Engineer: The starting design is a nanobody against the urease accessory protein UreE from Alphaproteobacteria.

Target: MRRAIAHAKNGDWPTSKAMDGVTLDYDARHRRRYRLRTNGGEDVLLDLAEAVAMADGDGLRLDDNHWLSVQAGQENLIEITADNFEHLTRIAWHLGNRHLPAAISADRILIRPDHVIESMVIGLDGSIHPVTEPFQPEYGAYHEHRHSPSSSTS

Nanobody: QVQLQESGGGLVQAGGSLRLSCAASGSTSGIKSTDWDRQAPGKQRELVATIFDDGSTYYADSVKGRFTISRDNAKNTVYLQMNSLKPEDTAVYYCNAEKFLGPGRYYDYWGQGTQVTVSS

A model of the two together, with the target as the first chain:
Amino acid sequence: MRRAIAHAKNGDWPTSKAMDGVTLDYDARHRRRYRLRTNGGEDVLLDLAEAVAMADGDGLRLDDNHWLSVQAGQENLIEITADNFEHLTRIAWHLGNRHLPAAISADRILIRPDHVIESMVIGLDGSIHPVTEPFQPEYGAYHEHRHSPSSSTS
Amino acid sequence: QVQLQESGGGLVQAGGSLRLSCAASGSTSGIKSTDWDRQAPGKQRELVATIFDDGSTYYADSVKGRFTISRDNAKNTVYLQMNSLKPEDTAVYYCNAEKFLGPGRYYDYWGQGTQVTVSS
Repeated sequence: MRRAIAHAKNGDWPTSKAMDGVTLDYDARHRRRYRLRTNGGEDVLLDLAEAVAMADGDGLRLDDNHWLSVQAGQENLIEITADNFEHLTRIAWHLGNRHLPAAISADRILIRPDHVIESMVIGLDGSIHPVTEPFQPEYGAYHEHRHSPSSSTS
Repeated sequence: QVQLQESGGGLVQAGGSLRLSCAASGSTSGIKSTDWDRQAPGKQRELVATIFDDGSTYYADSVKGRFTISRDNAKNTVYLQMNSLKPEDTAVYYCNAEKFLGPGRYYDYWGQGTQVTVSS
């Protein structure tokens, strides 16, 4: 089984040299060690030195120096809409105040299913609708400063 | 906090067998994989075997067919059965557990290591 041993951001790897792709949902794009199935049907071990946030268009380098492209997979999400842009903006502020991952655009917001948050959106007179789409949310300004907890040694 | 304790290392003749144990204690829920890594003197640490929470496994090519990783959930213990041992298997063997509770909540725990020495 080949191992994916390095990650490169989109723009930092030779995309024309991708031999295959891997389609990953939001959680899987944050794993350090994970059993991948490539789009071509090969099992590959994700084996990164540290957990990273993989995005659509990123690359994974294999231990034989081939490349896999990363594609954001479709997953169950909640589409949030509102009466107008100001209303949607207020809803986005409430979501951000709770530190929720959200994919924000001019006419809608996507979140992962969460009954408590969905109820809050309805209470703010927003509309919700289930959708199946790739999830690529906004990361907070301090996303790159997140750290793993210290080791279990005393 | 997760604590890992390796045991079962020692001196063995080439062609012999050993069974390593990795006992986990503390907050073990959310562990998604447990690995055995090894490091020989003057060499980089290498991944030997992995067992995932769904029971699927990975083996390095150098140990495939000779080593078997397994788990006893009742004892929170992962085992590495090492058969047909070779002098090249001489290393310190480390247990590593990976807990994932979602993006930004990734935790990596290491044991102290156990020495395996295979004499010719």

Numbering runs sequentially along each chain, without an antibody scheme. How does it sit?

Analyst: It covers an arginine-rich patch. Binder D35 and D108 form salt bridges with target R33 and R32, respectively, and binder N96 hydrogen-bonds to both. In CDR2, F52 and Y58 rest against target strand residue L45, while F100 in CDR3 lies on target D27, H30 and R31. These structures and all outcomes are predictions, with no measurements behind them.

Engineer: What happens when the binder takes Y58I, N96Y, E98W and D108S?

Analyst: Predicted affinity falls sharply. The mutant has no reliable pose, so its contacts are unknown. It gives up the polar groups holding target R32 and the ring against target M1, R3 and L45; either loss could matter.

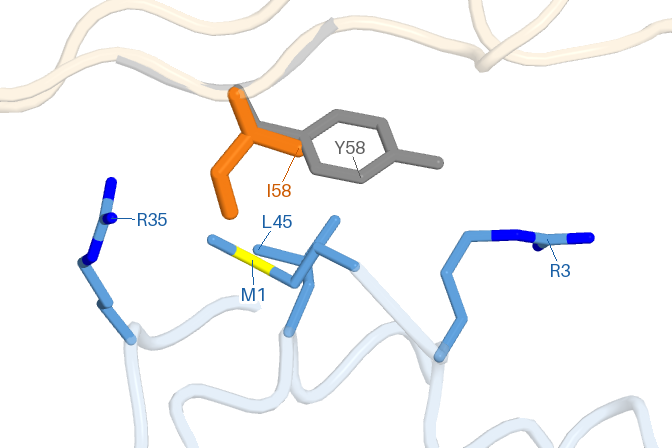
Y58I on the earlier pose near target M1, R3, R35 and L45, with the old side chain gray, the new orange and target residues blue. Here and below, any dashes link polar atoms that lie close in one sampled model; only those that persist from model to model count as bonds in the text.

Engineer: And E98W with Y106T?

Analyst: The pair is computed to be strongly unfavorable, with no dependable placement. In the starting design, these CDR3 residues touch target R33 and R32, respectively. Threonine may be too short to replace tyrosine's hydrogen bond to R32.

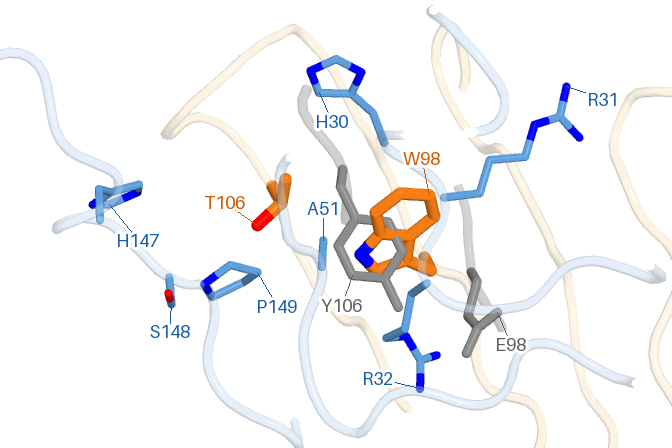
E98W and Y106T near target H30, R31, R32 and A51.

Engineer: What about D35F, F52T, E98W and Y106W?

Analyst: This mutant is expected to reduce affinity, and its pose is uncertain. It removes the CDR1 salt bridge to target R33 and the ring covering target R33 through R35 and L45. No single swap can be blamed.

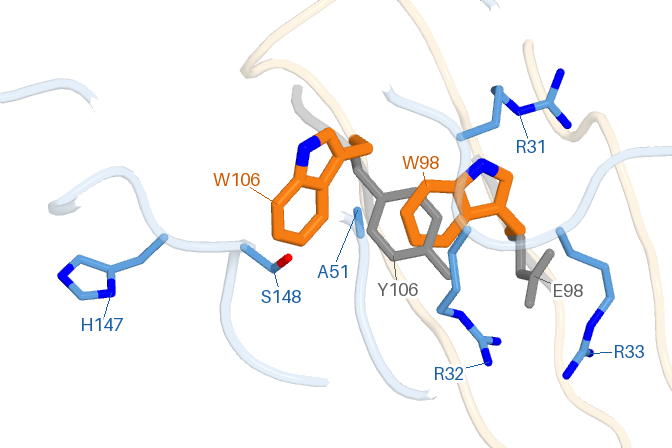
E98W and Y106W on the earlier pose, near target R31, R32 and R33.

Engineer: How do F52I, F100L, D108F and Y109F fare?

Analyst: They are predicted to impair binding severely, leaving no trustworthy pose. Binder Y109 has no lasting contact to lose. More plausible costs are the rings at 52 and 100 and the acid paired with target R32.

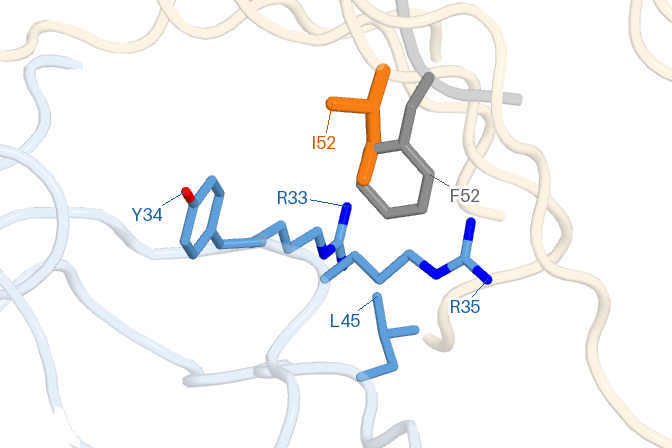
F52I near target R33, Y34, R35 and L45.

Engineer: Suppose the swaps are F100D and Y106S.

Analyst: Predicted affinity drops steeply, and the placement is unresolved. Both swaps shrink CDR3 rings that lie against the target. Aspartate at 100 might also be repelled by target D27, despite nearby R31.

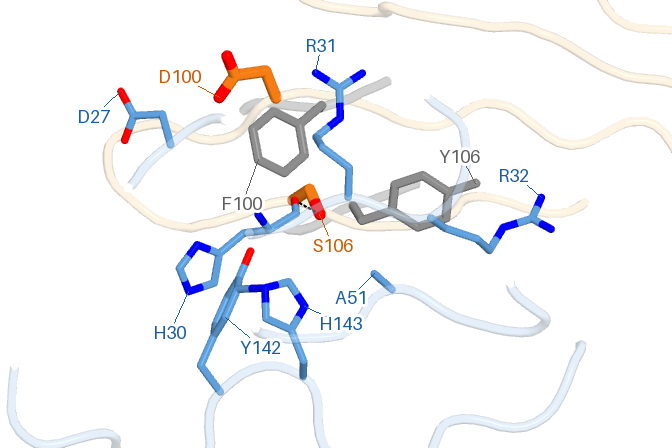
F100D and Y106S near target D27, H30, R31 and R32.

Engineer: What do F52I, F100W, Y106F and Y109R do?

Analyst: The set is computed to be highly unfavorable, without a convincing pose. Phenylalanine at 106 lacks the hydroxyl for hydrogen bonding to target R32, and position 52 again loses its ring. Adding arginine near a positive patch may also hurt.

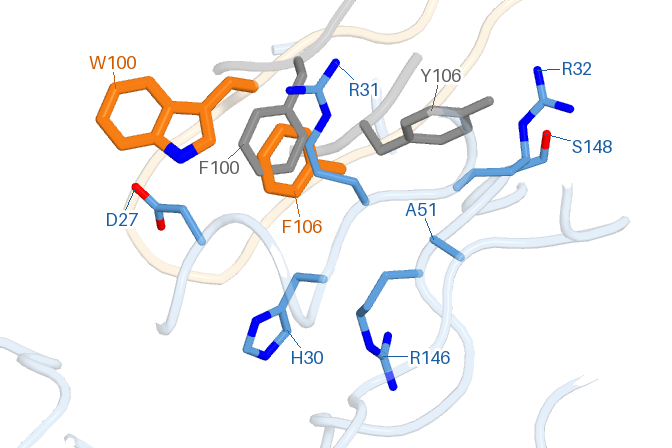
F100W and Y106F near target D27, H30, R31 and R32.

Engineer: And N96Y with E98D?

Analyst: They are expected to reduce affinity greatly. The original residues both touch target R33, and N96 also bonds to target R32. With no credible pose for the mutant, the contacts cannot explain the drop.

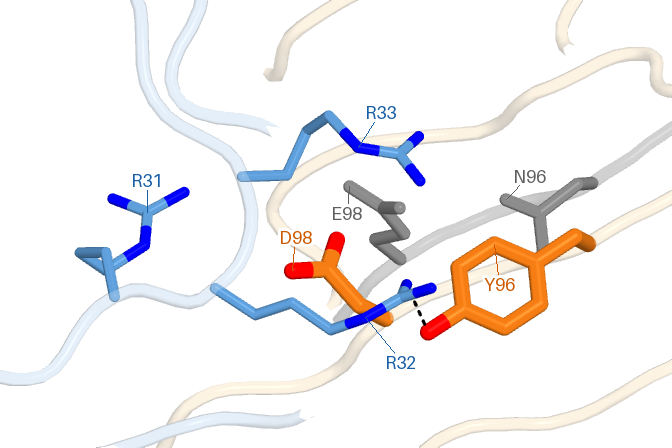
N96Y and E98D near target R31, R32 and R33.

Engineer: What about D35Y with N96Y?

Analyst: Predicted affinity rises, making this the running best. Both tyrosines lie against target R33, and Y96 keeps a hydrogen bond to target R32. Aromatic rings suit arginine's flat, charged end, which may explain the gain, though neither swap is isolated.

The binder also shifts. The salt bridge from position 35 disappears, but framework D37 now pairs with target R33, and binder D54 with target R35. Binder F52 leaves target R33 and Y34 and reaches M1, while binder K32 leaves target R31.

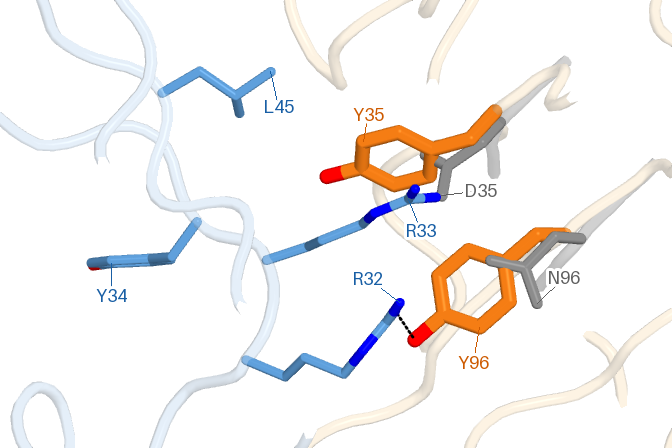
D35Y and N96Y near target R32, R33, Y34 and L45.

Engineer: With those tyrosines carried forward, what do S56L, Y58F, Y106K and D108G do?

Analyst: The mutant is predicted to impair binding badly. Binder L56 packs against target M1, R35 and D43 but loses serine's hydrogen bond to R35. Binder F58 keeps its packing but loses the bond to target R3. Lysine at 106 sits near target R31, probably repelling it, while 108 makes no lasting contact before or after. The pose moves, also breaking binder E98's salt bridge with R31.

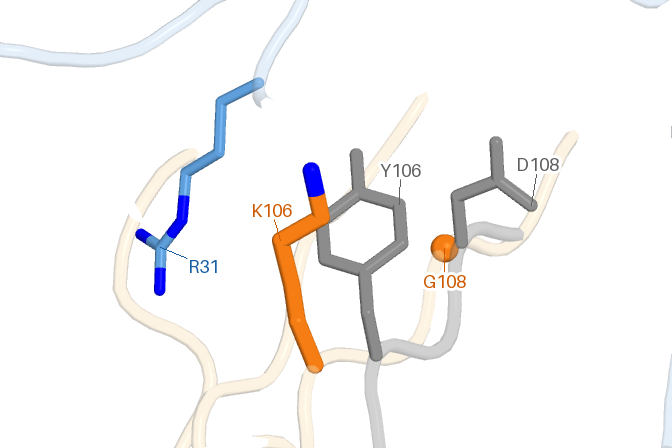
Y106K and D108G near target R31, with the old binder laid onto the new pose.

Engineer: And F100N with D108N?

Analyst: Predicted affinity is essentially unchanged, so the running best stays. The pose shifts, and N100 only grazes target R31, where phenylalanine covers D27, H30 and R31. Position 108 remains unengaged. Apparently neither that ring nor that acid is essential in this background.

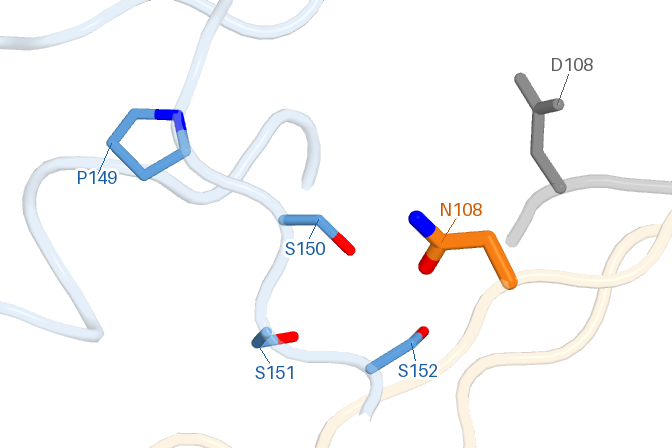
D108N near target P149, S150, S151 and S152.

Engineer: How about Y58I with F100L?

Analyst: Predicted affinity falls a long way. Binder I58 retains target L45 but loses M1 and R3, including the hydrogen bond. In the altered pose, L100 makes no lasting contact and binder F52 leaves L45. Since the previous mutant tolerates losing F100, Y58I is the likelier cause, although that is an inference.

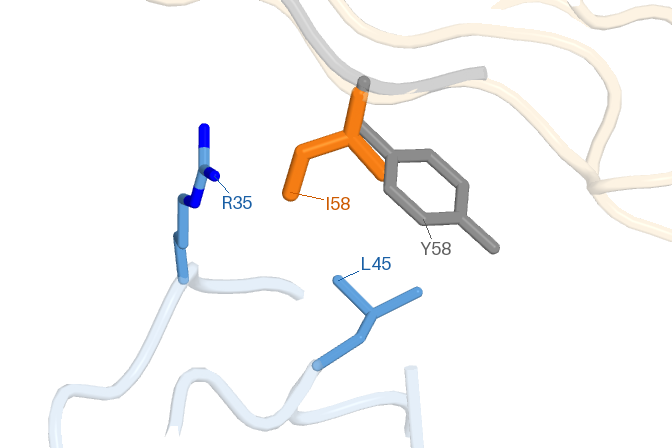
Y58I near target R35 and L45, with the old binder laid onto the new pose.

Engineer: What happens with K32A, E98W, F100Q and Y106T?

Analyst: Together they are expected to enhance affinity, and this becomes the running best. The pose adjusts, and W98 trades a salt bridge with target R31 for packing on R31 and Y34, plus a hydrogen bond to R33's backbone. Binder Q100 rests against target D27 and hydrogen-bonds to R31. Binder T106 gives up target A51 and only brushes H30, R31 and R146. Position 32 has no steady contact either way.

E98W and Y106T are unfavorable as a pair on the starting design, so context matters. Here Y106 has already lost its bond to target R32, perhaps making it cheaper to replace.

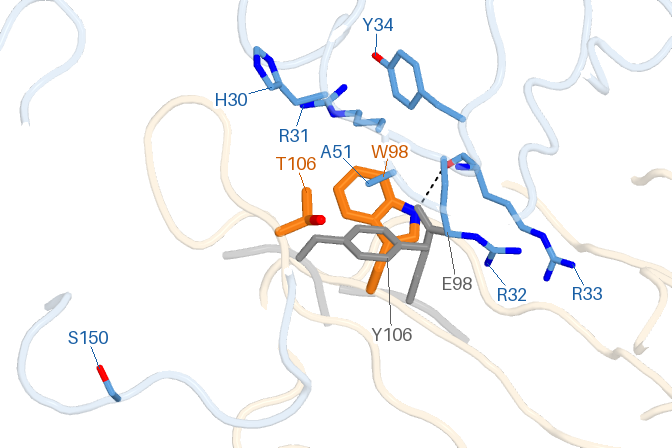
E98W and Y106T near target H30, R31, R33, Y34 and A51.

Engineer: Keeping those swaps, what about F52Y and R105Q?

Analyst: A large loss of affinity is predicted, with no reliable pose. Binder F52 packs against target M1, R35 and L45, whereas R105 has no lasting contact. The added hydroxyl may fit poorly there, but R105Q could also affect the loop.

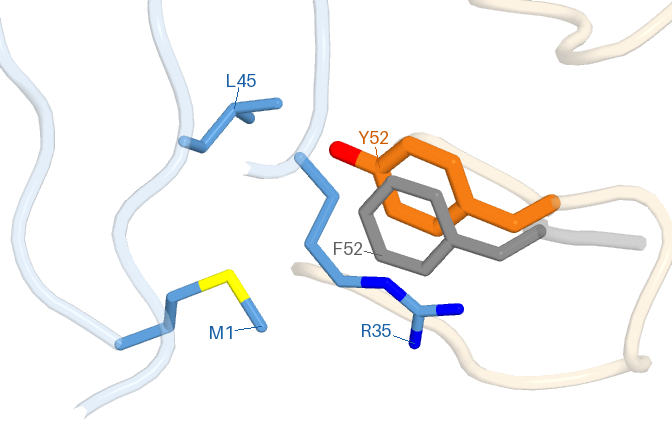
F52Y on the earlier pose, near target M1, R35 and L45.

Engineer: And R105K with Y107F?

Analyst: The pair is computed to be about neutral and is not kept. Binder K105 just reaches target E144. Binder F107 lies against target S148 and P149 as tyrosine does, suggesting that the hydroxyl adds little.

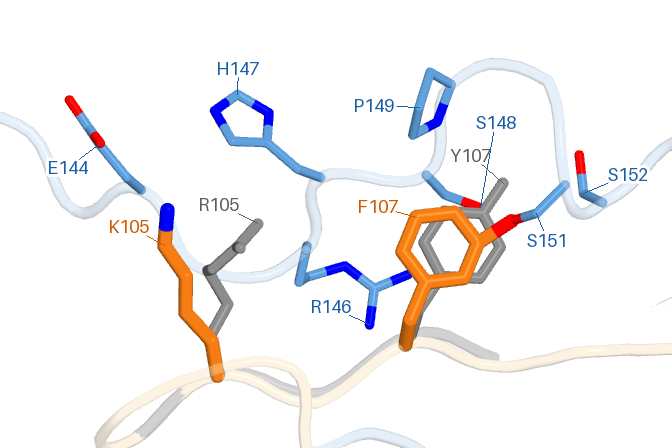
R105K and Y107F near target E144, S148 and P149.

Engineer: What do Q100Y, G104H, R105H and D108H do?

Analyst: They are predicted to impair binding heavily, and the placement is uncertain. In the running best, Q100 hydrogen-bonds to target R31 and G104's backbone to target D27, while 105 and 108 contribute little contact. Bulky rings could crowd this region, or losing glycine could distort the loop.

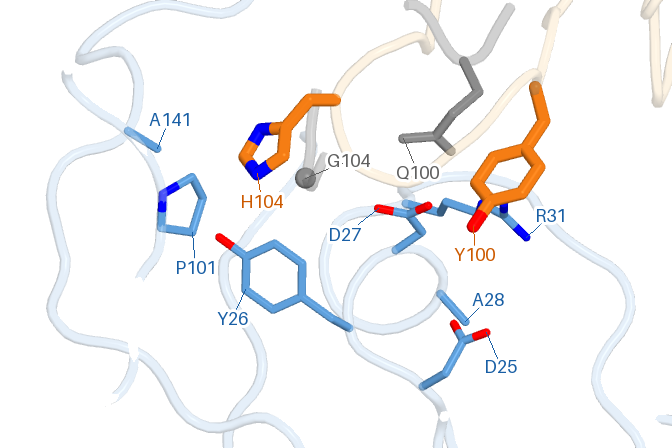
Q100Y and G104H on the earlier pose, near target Y26, D27 and R31.

Engineer: Which design is best overall?

Analyst: The one carrying K32A, D35Y, N96Y, E98W, F100Q and Y106T. Its predicted affinity is far above the starting design's, and its interface is confidently modelled.

Final sequence: QVQLQESGGGLVQAGGSLRLSCAASGSTSGIASTYWDRQAPGKQRELVATIFDDGSTYYADSVKGRFTISRDNAKNTVYLQMNSLKPEDTAVYYCYAWKQLGPGRTYDYWGQGTQVTVSS

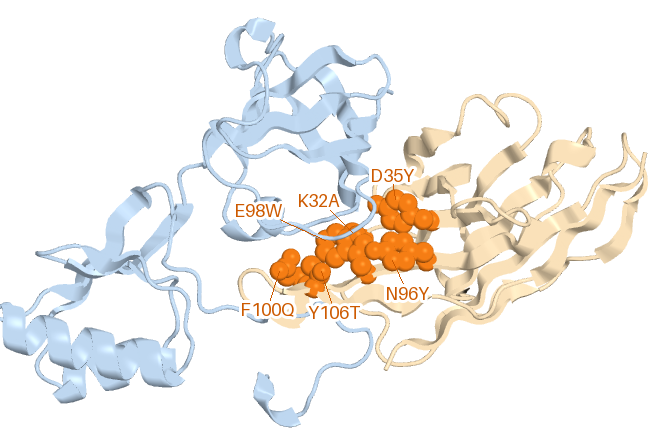
The final complex, with the target pale blue, the binder pale orange and side chains changed from the start as orange spheres.

Engineer: So what does this target want from a binder?

Analyst: The predictions favor aromatic rings against its arginines, with acids alongside. Binder Y35, Y96 and W98 cover target R31 through Y34, while binder D37 pairs with target R33, and binder D53 and D54 with target R35. In CDR2, they favor keeping F52 and Y58 against target L45, and the hydroxyls of S56 and Y58 for target R35 and R3. In CDR3, polar Q100 and small G104 suit the region around target D27, and a ring at 107 suits target P149.

They argue against replacing F52 or Y58, placing positive charge beside target R31, or crowding position 104. Every mutant combines swaps, so these preferences are inferences that depend on the neighboring residues.